User: Which surface of this acyl carrier protein from Bacteroidota does the nanobody cover?

Target: MENFKKTFDKLLIDTLGISQEDIKFDVHFTNDLGADSLDLVELTIEFEKVFKITIPDKDVEQLQTIGDVESYLKKQVELCLKY

Starting nanobody: QVQLQESGGGLVQAGGSLRLSCAASGSISSIYATGWYRQAPGKEREFVAAIFPGDIIAYADSVKGRFTISRDNAKNTVYLQMNSLKPEDTAVYYCAVIDLRNPELRYWGQGTQVTVSS

A model of the two together, with the target as the first chain:
């Protein structure tokens, strides 16, 4: 997929105020980046807005690392293509 | 309801180029994914290319490097530039608009024939 990583990384940088070098697959939002609950709500809202999706609360609870979110969003895009 | 108007199909020599257009009603091209699919006689419809919100782009392996999908939001139109065409690209090409929040909701064009002669 073209531009996925660019769009994804920019959203993290703009929303969390982190740098490009902080963006690694196994980085935990709360434990490693110190994100609080407001940061996580803002992040979820921005992902939904930019990717034009709805992320159910049950799925949000399972998204603890940068890699979890990246894999989830890639899966949602790929499911749209299979039809 | 989404209305789609496809154009740009035709007959072309192998190695040639065509540009397909999919014009959608209203300002929906920036909100939905738009995809191109194709169906050759006796074959199942297959994915060709798609453009998503945020300009995320996917291609089928068979067309990577030869086809380019793009979007003009001012015209609510998605284009498929098809270069280095081969006889195996011969098919009816369909445009689809996909609601990413309800991906079962797809709106299809009627298709445009692309024929590549050797």
């Amino acid at each position: 997929m073209e531009n996925f990583k660019k769009t994804f990384d920019k959203l993290l940088i703009d929303t969390l105020g982190i740098s490009q070098e902080d963006i690694k697959f196994d980085v935990h939002f709360t434990n490693d980046l110190g994100a609080d609950s407001l940061d996580l709500v803002e992040l979820t809202i921005e992902f939904e807005k930019v990717f034009k999706i709805t992320i159910p609360d049950k799925d949000v609870e399972q998204l603890q690392t940068i890699g979890d979110v990246e894999s989830y969003l890639k899966k949602q895009v790929e499911l749209c293509l299979k039809y | 309801q989404v209305q789609l108007q496809e154009s740009g199909g035709g007959l072309v020599q192998a190695g040639g180029s065509l540009r397909l257009s999919c014009a959608a009603s209203g300002s929906i091209s920036s909100i939905y994914a738009t995809g191109w699919y194709r169906q050759a006689p006796g074959k199942e419809r297959e994915f060709v290319a798609a453009i998503f919100p945020g300009d995320i782009i996917a291609y089928a392996d068979s067309v990577k490097g030869r086809f380019t999908i793009s979007r003009d939001n001012a015209k609510n139109t998605v284009y498929l530039q098809m270069n280095s065409l081969k006889p195996e690209d011969t098919a009816v090409y369909y445009c689809a608009v996909i609601d990413l929040r309800n991906p079962e909701l797809r709106y299809w064009g009627q298709g445009t024939q692309v024929t590549v002669s050797s």

Advisor: It covers a patch where the target's two ends meet the stretch around K52. CDR2 lies against the N-terminal residues and the C-terminal helix, while CDR3 and the framework surround the target's C80, L81 and Y83. Numbering is sequential along each chain, not by an antibody scheme. Every structure here is modeled, and every binding outcome is a prediction drawn from those models.

User: The starting nanobody is the reference until a candidate beats it. What does the swap E104N in CDR3 do?

Advisor: Predicted binding is unchanged. Neither glutamate nor asparagine keeps steady contact with the target, so the lost charge seems unimportant.

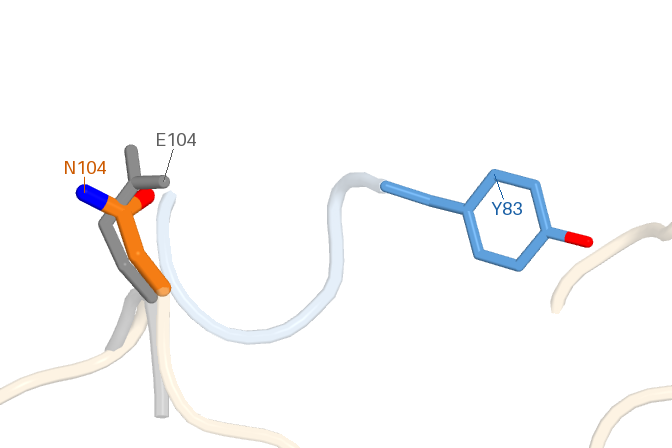
E104N near the target's Y83, with the old side chain gray, the new one orange and target residues blue. These views use one predicted model apiece and draw its polar contacts as dashes; some don't hold up in repeat predictions, and the text doesn't count them.

User: And I57L, in CDR2?

Advisor: Predicted affinity stays about level. Both residues hydrogen-bond to the target's E2 backbone to backbone, which either side chain evidently allows.

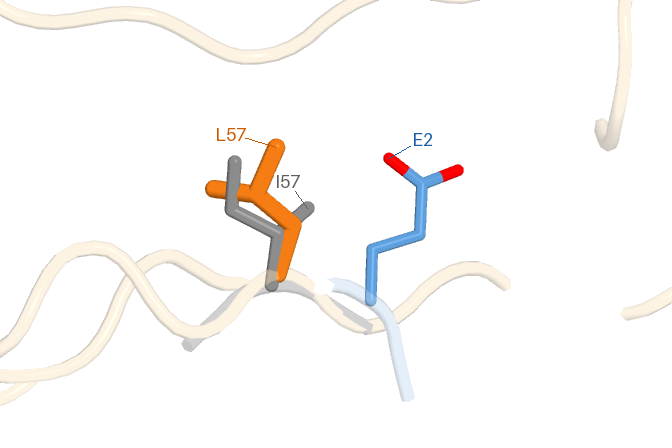
I57L beside the target's E2.

User: What about I57N together with R106L in CDR3?

Advisor: This candidate is far less likely to bind, by the model. In the reference, I57 bonds to the target's E2, while R106 bonds to the backbone of C80 and rests against Y83. The candidate has no reliable placement, so its contacts are unknown, and neither swap can be singled out.

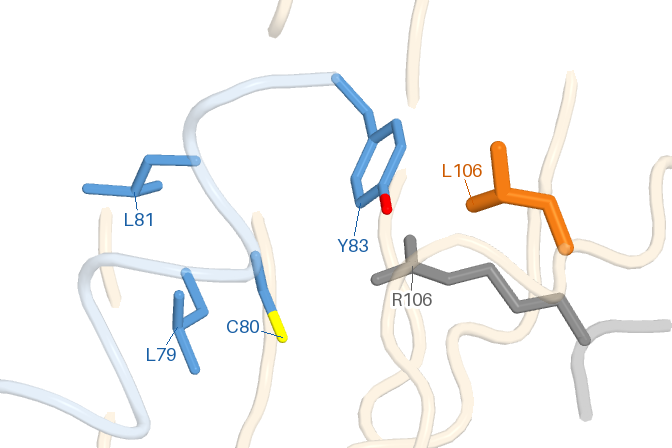
R106L with the target's L79, C80, L81 and Y83.

User: How does A50L in CDR2 fare?

Advisor: Predicted binding is essentially the same. Leucine presses against the target's L81, which alanine only grazes. The binder's Y37 gains a bond to the C80 backbone and A58 meets L81, but L100 leaves C80 and R101 leaves I53. The gains and losses may cancel.

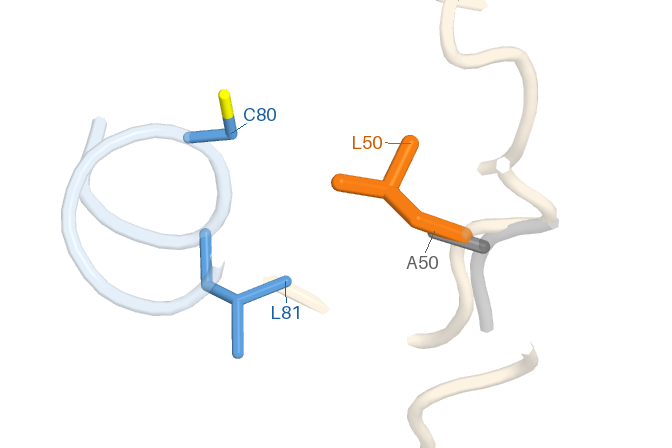
A50L beside the target's C80 and L81.

User: What happens with R106I alone?

Advisor: Predicted affinity is lower. The model cannot place this candidate with confidence. Isoleucine's side chain cannot reproduce arginine's hydrogen bond to the target's C80 backbone, a plausible cause that also fits the candidate containing R106L.

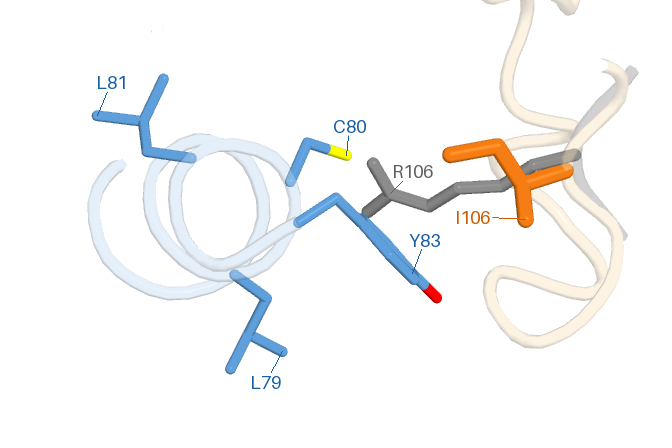
R106I with the target's L79, C80, L81 and Y83.

User: And P53W, in CDR2?

Advisor: Predicted binding is reduced. Proline sits against the target's K52, whereas tryptophan yields no dependable arrangement. Its large ring may not fit, or the loop may need proline's rigidity.

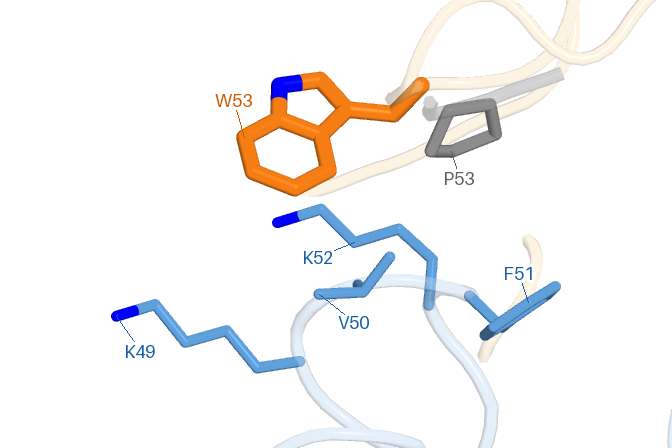
P53W with the target's K49, V50, F51 and K52.

User: What does P103V do in CDR3?

Advisor: The candidate is about as likely to bind as the reference, by the model. Valine lies against the target's C80 and Y83, where proline only brushes C80, but the added nonpolar contact brings no evident benefit.

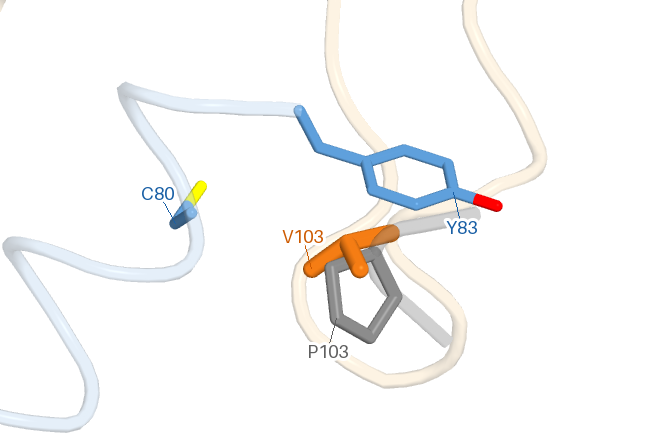
P103V beside the target's C80 and Y83.

User: What about F52L in CDR2 with P103R?

Advisor: Predicted binding is improved, and this candidate becomes the reference. Leucine keeps phenylalanine's hydrophobic contact with the target's V77 and L81 but gives up C80. Arginine settles against C80 and reaches far enough to hydrogen-bond to Q76. The binder's A50 also closes on L81 and I57 on E2, while L100 leaves K52. Either swap, or both, could account for the gain.

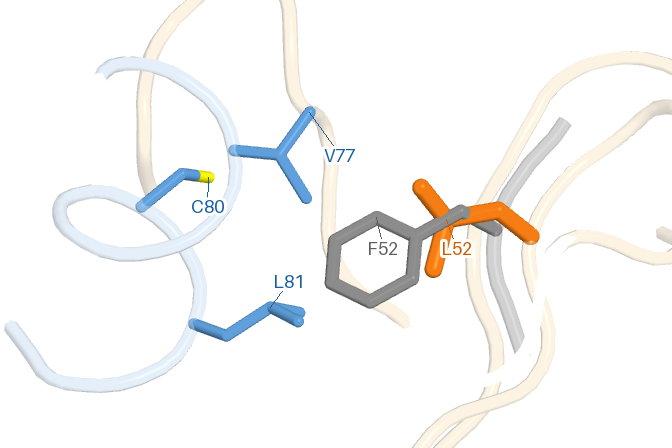
F52L with the target's V77, C80 and L81.

User: And changing that arginine, with R103Q?

Advisor: Predicted affinity holds steady. Glutamine keeps the contact with the target's C80 but loses the bond to Q76, suggesting that this bond and the positive charge are dispensable. The reference retains arginine.

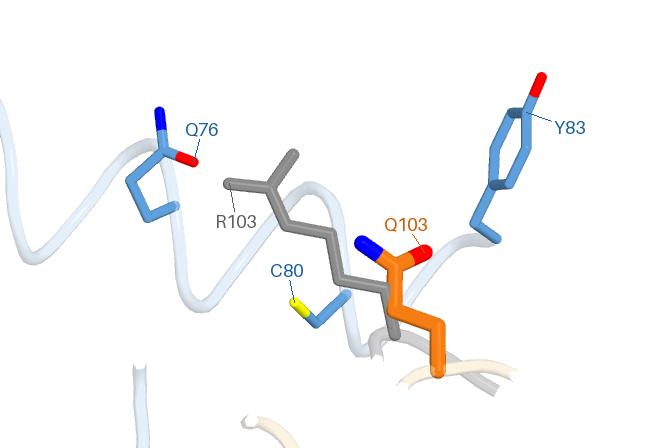
R103Q with the target's Q76, C80 and Y83.

User: How do I31W in CDR1 and A58I in CDR2 fare together?

Advisor: Predicted affinity is lower. Both replace glancing contacts with fuller ones: tryptophan meets the target's K52, and isoleucine meets M1, V77 and L81. The binder's I98 gains L81, but L100 loses C80 and R101 loses I53. The added bulk may disturb the fit, though the contacts show neither a clear cause nor which swap is responsible.

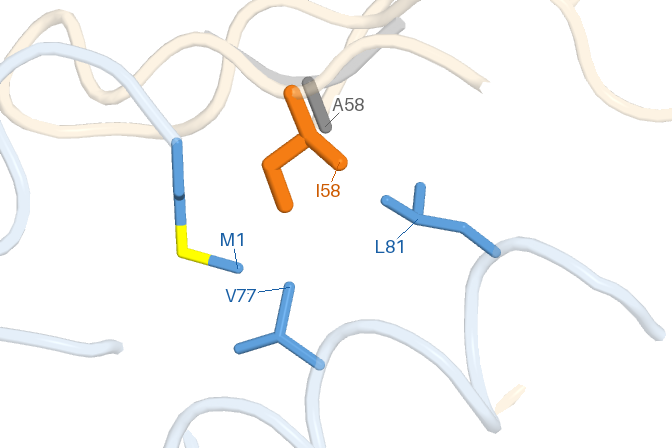
A58I with the target's M1, V77 and L81.

User: What about L105V in CDR3?

Advisor: Predicted binding is unchanged. Leucine has no lasting contact, and valine only skims the target's Y83. The binder's I31 gains K52 while A50 loses L81, with no apparent net effect.

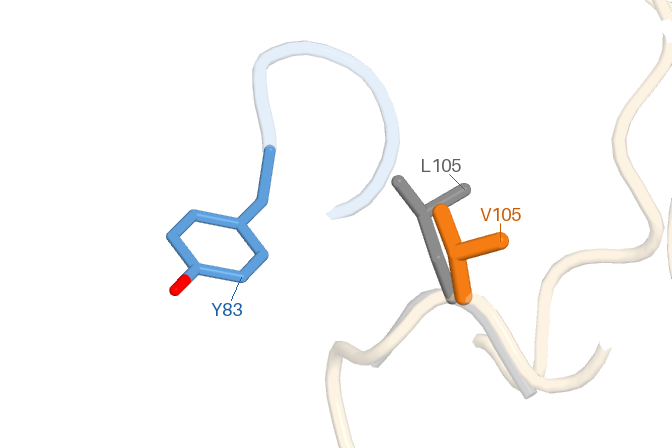
L105V near the target's Y83.

User: And D99L, in the same loop?

Advisor: By the model, binding is neither more nor less likely. Neither side chain engages the target steadily. The binder's Y32 picks up K52 and C80, and G54 bonds to T7, while L100 loses C80 and R101 loses K52 and I53, apparently an even trade.

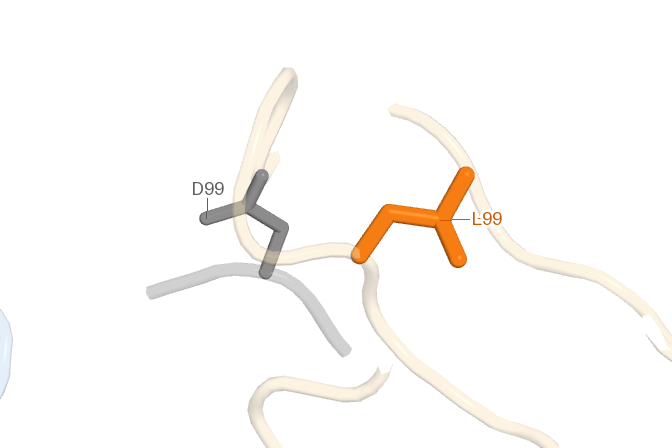
D99L, with no target residue close enough to be drawn.

User: What does G54P do in CDR2?

Advisor: Predicted affinity is higher, making this the new reference. Glycine now only brushes the target's T7, whereas proline's ring nestles against T7 and V50. It probably supplies nonpolar surface while stiffening the loop. Farther away, the binder's R106 gains a bond to the K82 backbone, and W108 meets Y83.

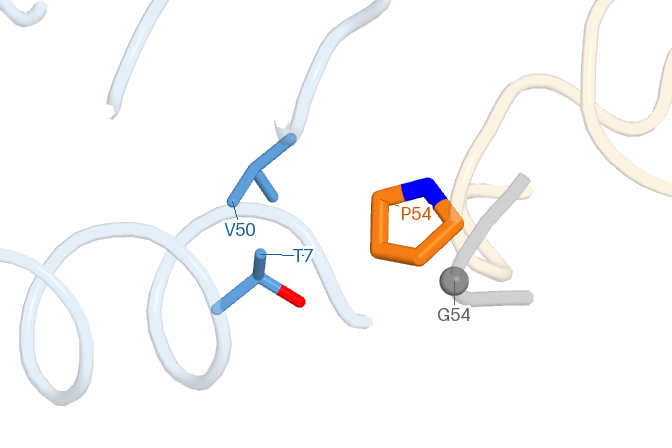
G54P beside the target's T7 and V50.

User: How about I98N in CDR3?

Advisor: Predicted binding is improved, so this swap is carried into the reference. Isoleucine makes only slight contact with the target's C80 and L81. Asparagine lies against C80 and hydrogen-bonds to its backbone, suggesting that an amide suits the exposed backbone at this helix end. The binder's Y32 gains C80 and R103 gains I53, while L100 loses C80 and R101 loses K52 and I53.

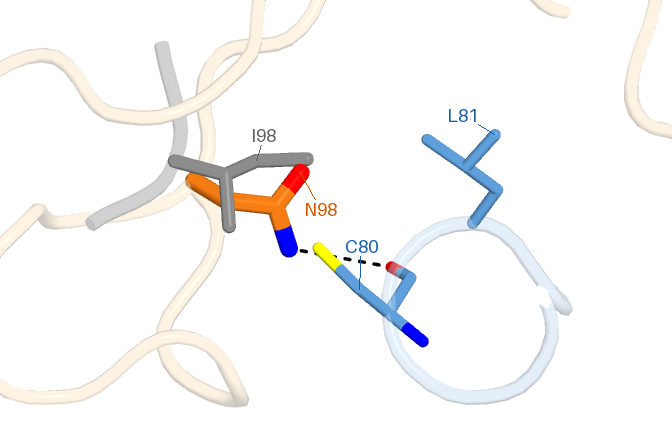
I98N beside the target's C80 and L81.

User: And P54S, back in CDR2?

Advisor: Predicted binding is sharply reduced. Serine scarcely reaches the target's T7 and V50, and the nanobody shifts position. Its Y32 loses K52 and C80, and Y37 loses Y83, although F47 gains K82 and R103 gains C80. Like glycine, serine lacks proline's ring and rigidity, which probably help seat the loop.

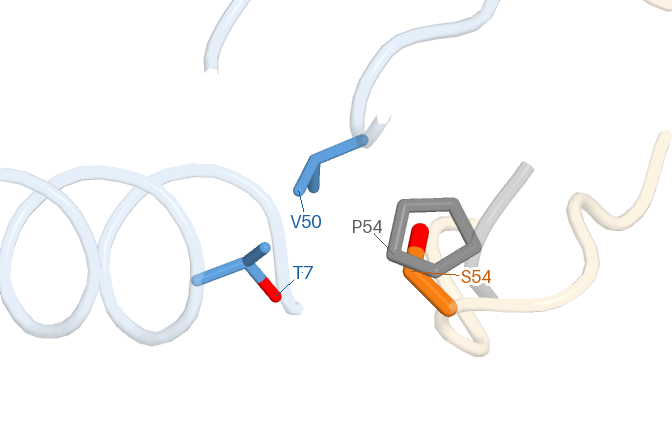
P54S beside the target's T7 and V50.

User: What happens with S30D in CDR1?

Advisor: This candidate is less likely to bind, by the model. Neither serine nor aspartate holds a steady contact with the target, so the contacts do not explain the drop.

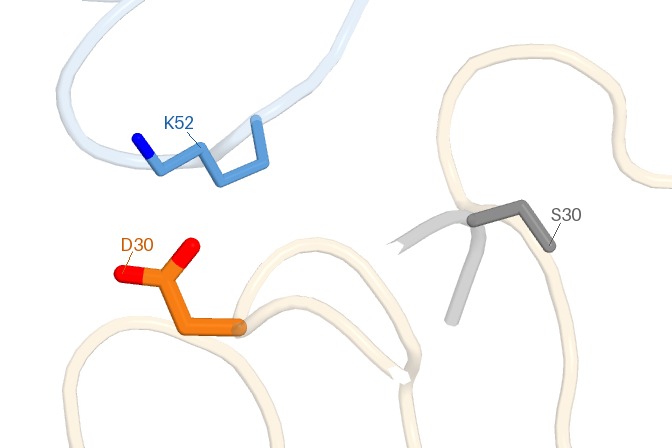
S30D near the target's K52, with the old binder laid onto the new pose.

User: Which design is best overall?

Advisor: The reference carrying F52L, G54P, I98N and P103R. Its predicted binding is greatly improved over the start, and its interface is modeled with confidence.

Final nanobody: QVQLQESGGGLVQAGGSLRLSCAASGSISSIYATGWYRQAPGKEREFVAAILPPDIIAYADSVKGRFTISRDNAKNTVYLQMNSLKPEDTAVYYCAVNDLRNRELRYWGQGTQVTVSS

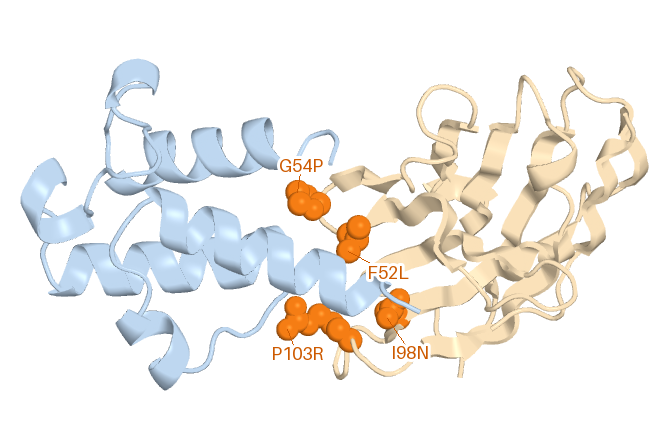
The whole final complex, with the target pale blue, the binder pale orange and side chains that differ from the start as orange spheres.

User: What does this target want from a binder?

Advisor: The predictions favor hydrogen-bond donors facing the target's C-terminal backbone: the binder's N98 for C80, R106 for C80 and K82, and Y37 for L81. Around them, the binder's F47, A50 and L52 give the target's L81 a hydrophobic surround, L52 also covers V77, and Y37, R45 and W108 flank Y83.

In CDR2, they favor compact, rigid prolines at 53 and 54, against the target's K52, T7 and V50. The binder's hydrophobic I56 covers M1, F4 and F51, while the backbones of D55 and I57 bond to N3 and E2.

Binder positions 99, 103, 104 and 105 tolerate the alternatives tried, and extra contact alone does not ensure higher predicted affinity. The predictions argue against an aliphatic residue at 106, tryptophan at 53, serine at 54, aspartate at 30, and the bulkier pair of W31 and I58.